The target is an IS110 family transposase from Actinomycetes: MLFIGDDWAEGHHDIEVEDDVGRRLARIRLPEGVEGLARLHEVVAEHLDPDSTGSSDLPEGAVVVGIETDRGVWVSALLACGYQVYAINPMSAARYRERHGTSGAKSDAGDAHVLAEIVRLDRGHHRQIAGDSPQVEALKLLARAHQGLIWDRTRHLQRMRSALREYFPAALTAFDNLAAPDTLALLRKAPDPDSAARLTTAQITAELARAHRRGELADGQLAHDRSFHRWVSI

The starting design is a 73-residue minibinder: MSLIDKLENLEKIDEIIDQLLKLLKRFYKKFDHDFDDDDDDDFDHSFEDLHKEVKKAVKNYKKKFKFNFDDDD

Predicted complex (target, then binder):
């Protein structure tokens, strides 16, 4: 079971994800909108293990969210996907913060942590937002399709990571983000250690240049080049 | 099966996610504006169009992905 504190601000959400014993599994700032929702679904999938569910859908009651608002497309999308969402009164959050000695820390992480702790320990004293509103129903098909594809993607990445750990662990050491387009392009060219050992620096550079011309490389191309050269040099 | 087959499946998933992301961006922007103005005649029409596109994309994805995924396990 995951417990999420969502400290909403204009333009972004500060998120803390905790397990059932209060260990922080993730702390991240998400942009407002669809990209932020996609990233939230990825983080949830990484910590719930989609393979153990045998489904593309979020299990009932698996994720509980504490947020200080009860409105907006963000909340409606979470409800449509099967998240349990609790509206936390700002005064209650402030009182909880005061009792637990987080005074003077106006960091967004501190506020998200308070919301996560409230829904983990005390959610019975807060209002759960109803998931059957017309707004939630309007979003349900679209939001569930989006979440389900992200879960399936995460499942495939986990299986790829497990396979690489067994026969090609150097690939996991070389790349921070296995899902990055340039990482996938290089792995397609060098899917095993023997193939990787046969790649020349010129071949690596050519493959990265092709990925860049297709717009598959983003900011930080120099960092990716250095990481891949480090991998091949090992 | 092979890492190459897994990479091809992931590429197909990413293409459909990108298509849905574009549809979701259109919906999010329109939903947010219409909801604030309390005038949503265009909302119902745009919602039906988005639903048709999402249903098509999801159906195509499930057909392709279920075939590759179930056969590999």
């Amino acid at each position: 079971m995951l417990f999420i504190g969502d400290d909403w601000a204009e333009g972004h959400h500060d998120i803390e994800v905790e397990d059932d014993v209060g260990r922080r599994l993730a702390r991240i700032r998400l942009p407002e909108g669809v990209e932020g929702l996609a990233r939230l679904h990825e983080v949830v999938a990484e910590h719930l293990d989609p393979d153990s569910t045998g489904s593309s859908d979020l299990p009932e009651g698996a994720v509980v969210v504490g947020i200080e608002t009860d409105r907006g497309v963000w909340v409606s999308a979470l409800l449509a996907c099967g998240y349990q969402v609790y509206a936390i009164n700002p005064m209650s959050a402030a009182r909880y913060r005061e009792r637990h000695g987080t005074s003077g820390a106006k960091s967004d992480a501190g506020d998200a942590h308070v919301l996560a702790e409230i829904v983990r320990l005390d959610r019975g004293h807060h209002r759960q937002i109803a998931g059957d509103s017309p707004q939630v129903e309007a979003l349900k098909l679209l939001a569930r399709a989006h979440q389900g594809l992200i879960w399936d993607r995460t499942r495939h990445l986990q299986r790829m990571r497990s396979a690489l750990r067994e026969y090609f662990p150097a690939a996991l050491t070389a790349f921070d983000n296995l899902a990055a387009p340039d990482t996938l392009a290089l792995l397609r060219k060098a899917p095993d250690p023997d193939s990787a050992a046969r790649l020349t620096t010129a071949q690596i550079t050519a493959e990265l240049a092709r990925a860049h011309r297709r717009g598959e490389l983003a900011d930080g191309q120099l960092a990716h080049d250095r990481s891949f050269h480090r991998w091949v040099s090992i | 099966m092979s890492l190459i087959d897994k990479l091809e499946n992931l590429e197909k998933i990413d293409e459909i996610i990108d298509q849905l992301l574009k549809l979701l961006k259109r919906f999010y922007k329109k939903f947010d504006h219409d909801f604030d103005d309390d005038d949503d005649d265009d909302f119902d029409h745009s919602f039906e169009d988005l639903h048709k596109e999402v249903k098509k994309a999801v159906k195509n994805y499930k057909k392709k992905f279920k075939f590759n995924f179930d056969d590999d396990d």

The site is mostly helical. A long stretch of the target, from Q135 to Y167, presents nonpolar side chains such as L139, L142, L149 and M160 among polar ones such as R153. Target V34 and V73 flank one end, with L184, R188 and P191 at the other. The binder's first helix runs the length of this surface, and its second lies alongside.

Every structure and binding outcome here is computed, and none is measured. Each mutant is built on the current lead, initially the starting design, and compared with it.

## Mutant 1: D14M

Q: Can D14M be regarded as beneficial for predicted binding?

A: No, it is inconsequential. In the first helix, D14 forms a salt bridge with target R153. Methionine gives that up and rests against target L184, so a nonpolar contact may be making up for the lost charge pair. The lead is unchanged.

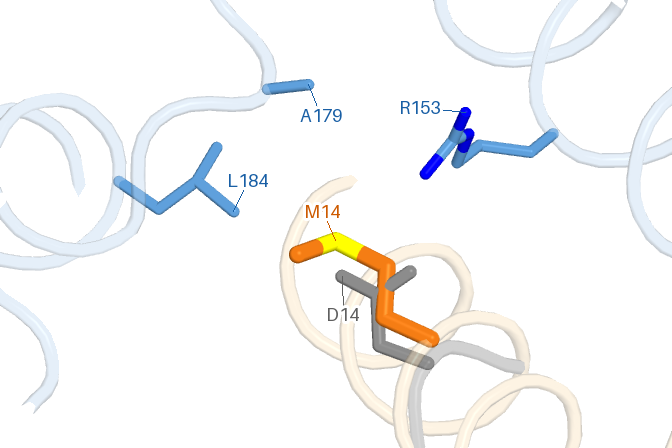
D14M near target R153, A179 and L184, with the old side chain in gray, the new one in orange and target residues in blue. Here and below, any dashes link polar atoms that lie close in one sampled model; some don't hold up in repeat predictions, and the text doesn't count them.

## Mutant 2: I17M

Q: How does I17M compare with the current lead in predicted affinity?

A: It matches closely and is not adopted. One turn further along, I17 touches target L149, I150 and R153. Methionine keeps the first two, which suggests that either greasy side chain can cover this patch.

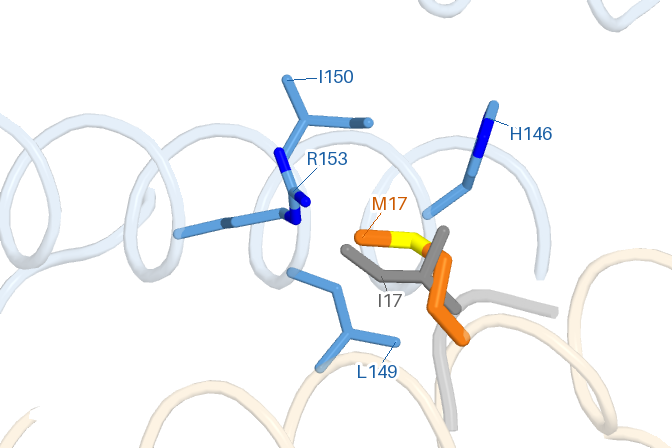
I17M beside target H146, L149, I150 and R153.

## Mutant 3: I4V and L24V

Q: Which direction does predicted affinity move with I4V and L24V?

A: Downward, so both are discarded. In the lead's first helix, I4 meets target P191, while L24 nestles among target V34, L142 and H146. The mutant cannot be placed reliably, leaving its contacts unknown. Shorter side chains may fall short of these surfaces, but neither replacement can be singled out.

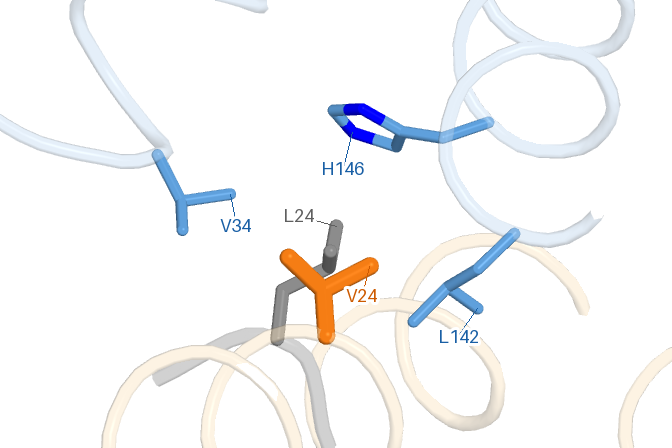
L24V with target V34, L142 and H146.

## Mutant 4: F69Y

Q: Does F69Y cost us anything in predicted binding?

A: No, binding holds about level. F69, in the binder's tail, lies against target R155, H156 and R159. Tyrosine touches only R155 but also hydrogen-bonds to it, apparently an even trade. The lead keeps F69.

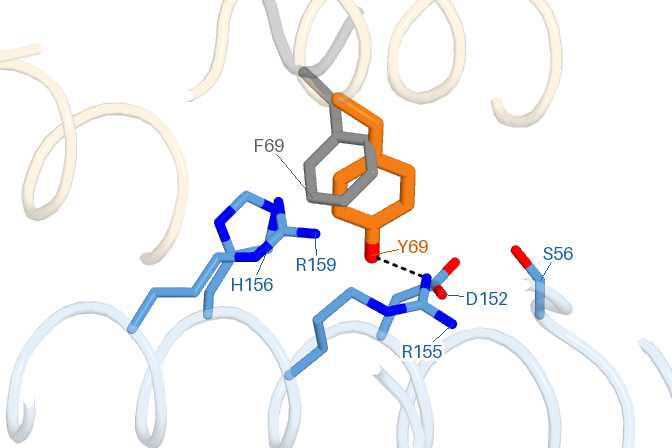
F69Y near target D152, R155, H156 and R159.

## Mutant 5: D73Q

Q: Should D73Q be considered a gain-of-binding variant?

A: No, it is predicted to be neutral and is left behind. D73 ends the binder and has no stable partner on the target. Glutamine only grazes target R159, probably too lightly to matter.

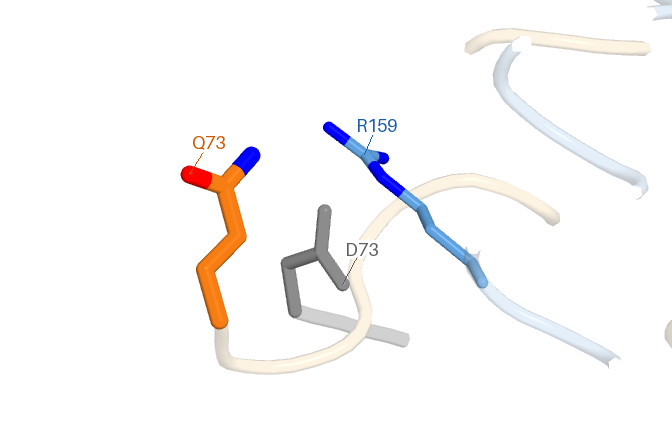
D73Q near target R159, with the old binder overlaid on the new pose.

## Mutant 6: D14N and F27G

Q: Would you keep or drop the mutant with D14N and F27G?

A: Keep it; predicted binding improves, and it becomes the current lead. N14 swaps the salt bridge for hydrogen bonds to target R153 and the backbone of target A179. Unlike aspartate, its amide can donate a hydrogen bond as well as accept one. Further down the first helix, G27 hardly reaches target L139 and L142, which F27 covered.

Elsewhere, binder E8 gains a salt bridge with target R188, and binder E11 meets target L184. The new polar contacts are a plausible source of the gain, but the replacements arrive together and both carry forward.

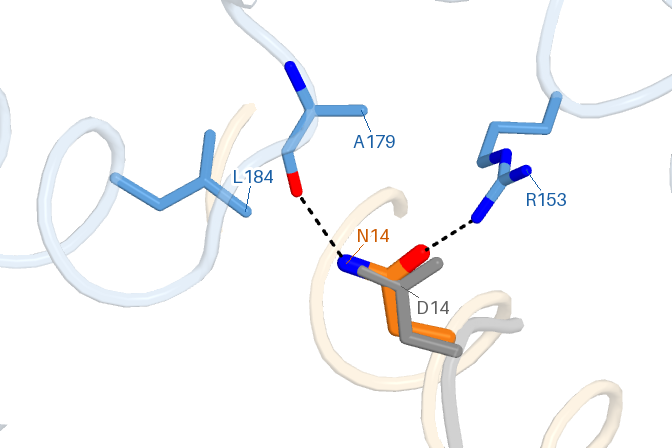
D14N with target R153, A179 and L184.

## Mutant 7: F31W

Q: Can F31W be regarded as helpful for engaging the target?

A: No, it makes little predicted difference. Late in the first helix, F31 sits among target V73, S76, Q135 and L139. Tryptophan retains these, reaches target G72 and hydrogen-bonds to the Q135 backbone. There seems to be room for a larger ring, but the extra contacts bring no clear benefit, and F31 stays.

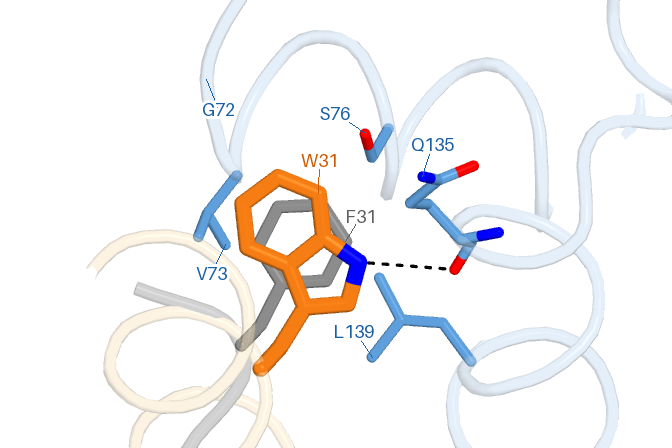
F31W among target G72, V73, S76, Q135 and L139.

## Mutant 8: F67L

Q: How does the modelled affinity of F67L compare with the current lead's?

A: It is about the same. At the end of the second helix, neither side chain makes lasting contact with the target, which likely explains the indifference. The lead stands.

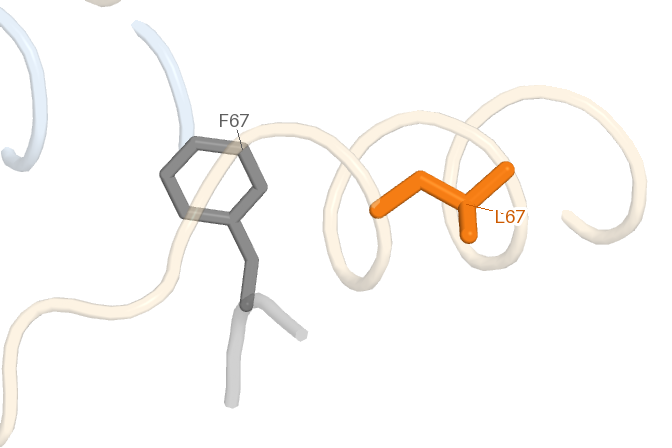
F67L, with the old binder overlaid on the new pose and no target residue close enough to draw.

## Mutant 9: L7F and V54I

Q: Which way do L7F and V54I move predicted affinity?

A: Downward, and neither is kept. Early in the first helix, L7 fits among target M160, L184, L187 and R188. Phenylalanine loses L184 and R188 and reaches target P191, while binder L3 and K6 also lose contacts. In the second helix, I54 touches target L142 just as valine does. The ring may crowd its neighbours out of place, though V54I could contribute.

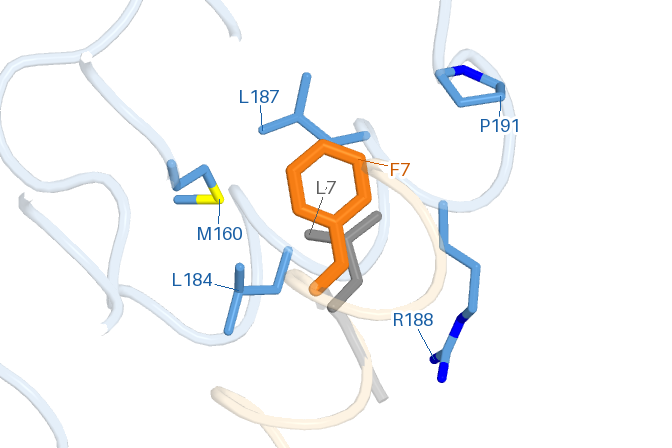
L7F among target M160, L184, L187, R188 and P191.

## Mutant 10: G27Y and V54A

Q: Do G27Y and V54A cost us any predicted binding?

A: No, it holds steady. Tyrosine puts a ring back at binder position 27, against target A138 and L139, and the smaller A54 still reaches target L142. Both positions may be tolerant, or their effects may cancel. The lead remains as it is.

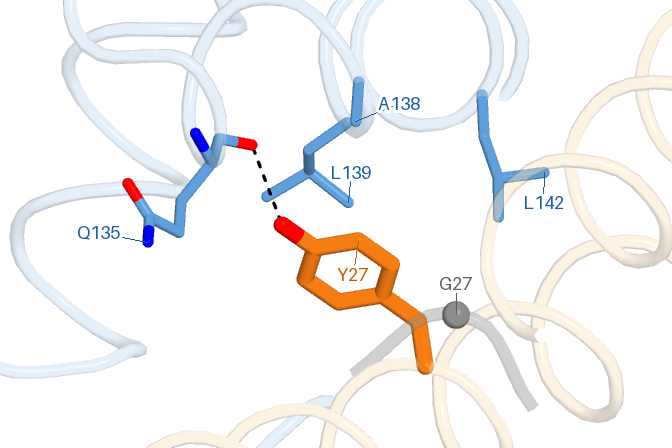
G27Y beside target Q135, A138, L139 and L142.

## Mutant 11: L7D and D73N

Q: Do L7D and D73N make a gain-of-binding variant?

A: No, they bring a large predicted loss and are dropped. No trustworthy pose emerges. Aspartate puts a short, charged group where L7 lay against target M160, L184 and L187. Since binder D73 has no steady contact and accepted glutamine earlier, L7D is the likelier cause, although it is not tested alone.

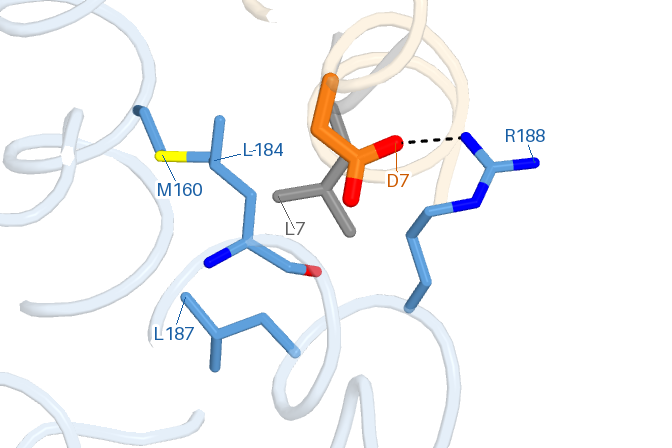
L7D with target M160, L184, L187 and R188.

## Mutant 12: Y28F

Q: Would you keep the Y28F mutant or drop it?

A: Keep it; predicted binding improves greatly, making it the current lead. In the first helix, Y28 occupies a nonpolar pocket lined by target V34, L37, V73, A77 and L139. Phenylalanine keeps V34, V73 and A77, loses L37 and L139, and adds target G33. Nearby, binder L24 gains target A143, and binder F31 gains target G72.

The only chemical change is the removal of a hydroxyl. Burying that group without a hydrogen-bond partner is costly, so a plain ring probably suits the pocket better.

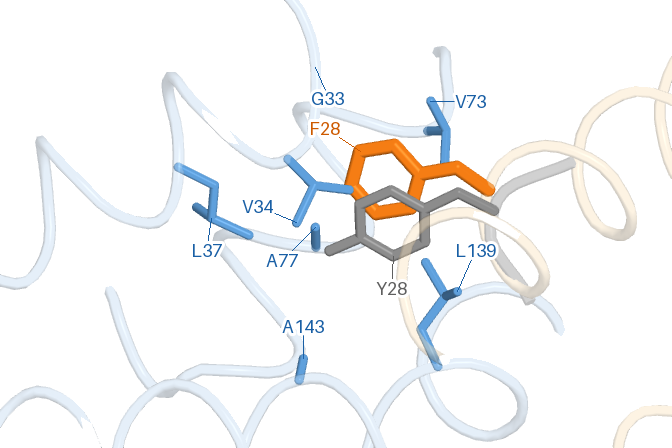
Y28F among target G33, V34, L37, V73, A77 and L139.

## Mutant 13: L3I

Q: Can L3I be regarded as beneficial for modelled binding?

A: No, it has little effect and is not retained. At the start of the first helix, L3 touches target M160, L164 and P191. Isoleucine keeps only M160, so the other contacts at this edge appear dispensable.

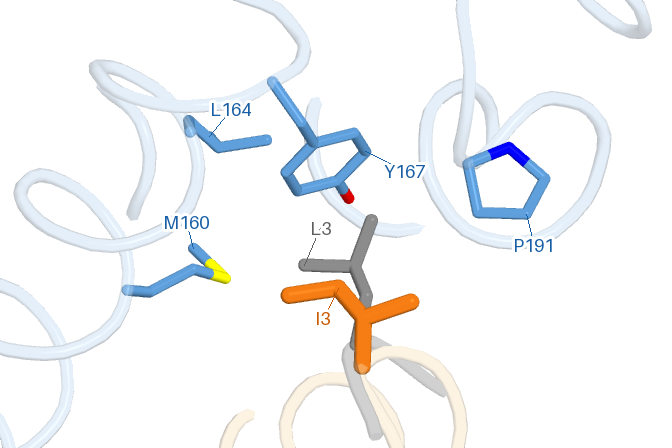
L3I near target M160, L164, Y167 and P191.

## Mutant 14: L7E and L24I

Q: How does the mutant with L7E and L24I compare with the current lead in predicted affinity?

A: It falls far short, and the lead stands. E7 still touches target M160, L187 and R188, and hydrogen-bonds to the R188 backbone, but loses target L184. I24 keeps target L142 and H146 while losing V34 and A143. A charge in a greasy patch and a poorer fit from isoleucine's early branching could each hurt, and this pair cannot separate them.

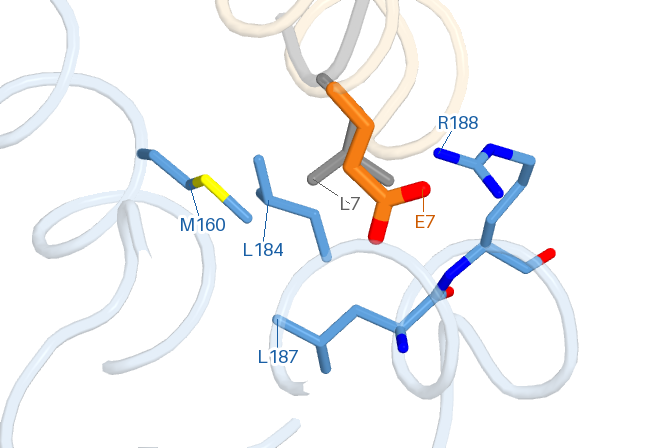
L7E among target M160, L184, L187 and R188.

## Mutant 15: H51V and D70R

Q: Which direction does computed affinity take with H51V and D70R?

A: Sharply downward, so both are set aside. In the second helix, H51 hydrogen-bonds to the backbone of target A138 and leans on target L141 and L142. Valine keeps the leucine contacts but cannot make that bond. Binder position 70, in the tail, has no steady contact before or after. The missing bond is the simplest explanation, though the charge reversal may also matter.

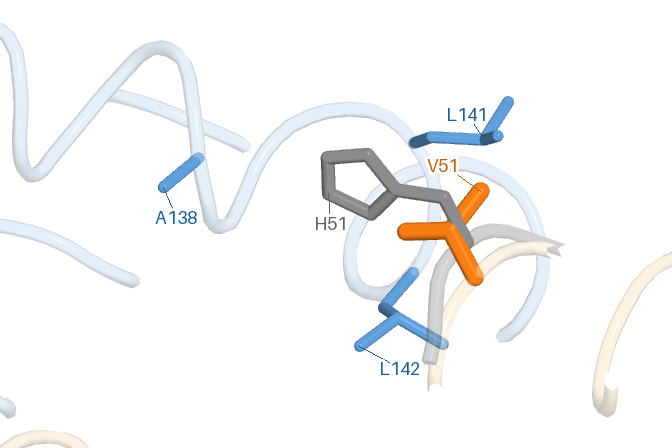
H51V beside target A138, L141 and L142.

## Mutant 16: I16F and L21G

Q: Do I16F and L21G cost us anything in predicted binding?

A: No, they gain binding, and both enter the current lead. In the first helix, F16 rests on target L149, as isoleucine did. L21 lay against target V34, whereas glycine merely brushes V34 and H146. Elsewhere, binder F28 regains target L139, and binder Y61 settles against target D152. Removing bulk may let the helix seat better, but the contacts do not clearly explain the gain or say which replacement supplies it.

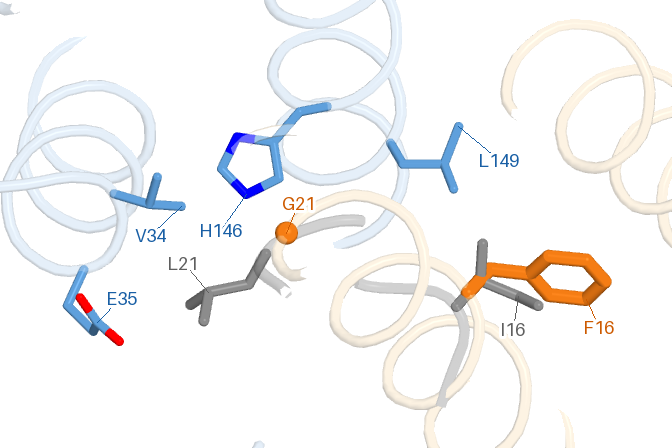
L21G and I16F with target V34, E35, H146 and L149.

## Mutant 17: E8D and F47M

Q: Should the mutant with E8D and F47M be considered a gain-of-binding variant?

A: No, it loses predicted binding and is dropped. D8 preserves the first helix's salt bridge with target R188. In the second helix, F47 covers target A138, L139 and L142, while methionine reaches only A138. Losing the broad ring is a plausible cause, but binder L7 also loses target M160, and the shorter acid could play a part.

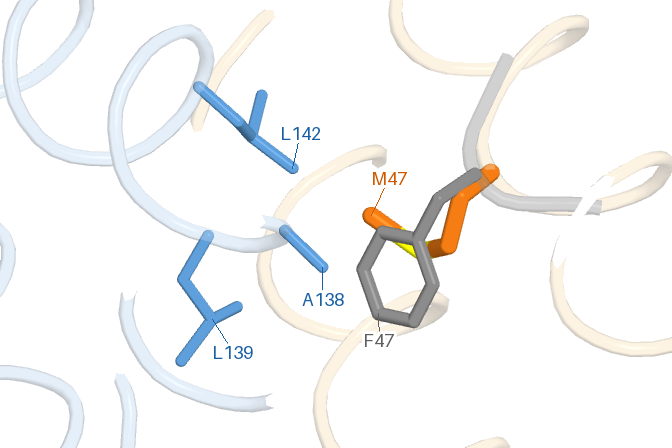
F47M beside target A138, L139 and L142.

## The final design

The best design overall is mutant 16, carrying D14N, I16F, L21G, F27G and Y28F. It is predicted to bind far better than the start, with a confidently modelled interface.

Its sequence is: MSLIDKLENLEKINEFIDQLGKLLKRGFKKFDHDFDDDDDDDFDHSFEDLHKEVKKAVKNYKKKFKFNFDDDD

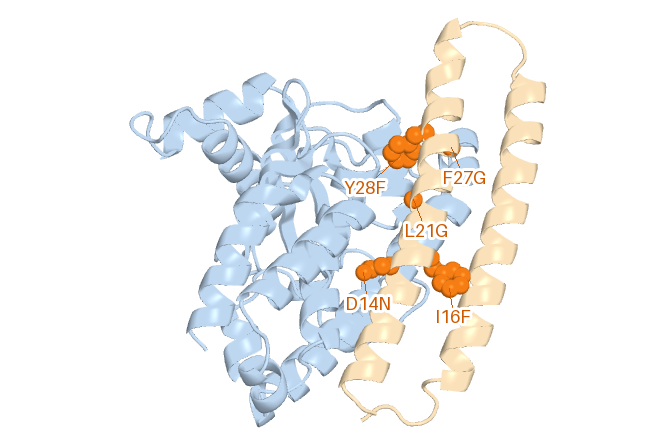
The final complex, with the target in pale blue, the binder in pale orange and the side chains that differ from the start as orange spheres.

## What this target wants

The predictions favor a long nonpolar helix face. The clearest preference is for phenylalanine over tyrosine at binder position 28, in the pocket around target V34, V73 and A77. They also favor leucine at binder position 7, against target M160, L184 and L187, and at 24, against target V34 and L142. Binder L10, I17, L20 and F31 complete the face, with methionine tolerated at 17 and tryptophan at 31. On the second helix, F47 covers target L139 and L142.

The favored design adds well-placed polar contacts: binder N14 to target R153 and the A179 backbone, H51 to the target A138 backbone, and E8 and E11 to target R188. Its F16, G21 and G27 each come from a successful pair, so their individual value is uncertain.

The predictions argue against an acid or a ring at binder position 7, valine or isoleucine at 24, methionine at 47, and removing the hydrogen bond at 51, although all that evidence comes from double replacements. Single replacements at binder positions 3, 67, 69 and 73 offer little predicted return.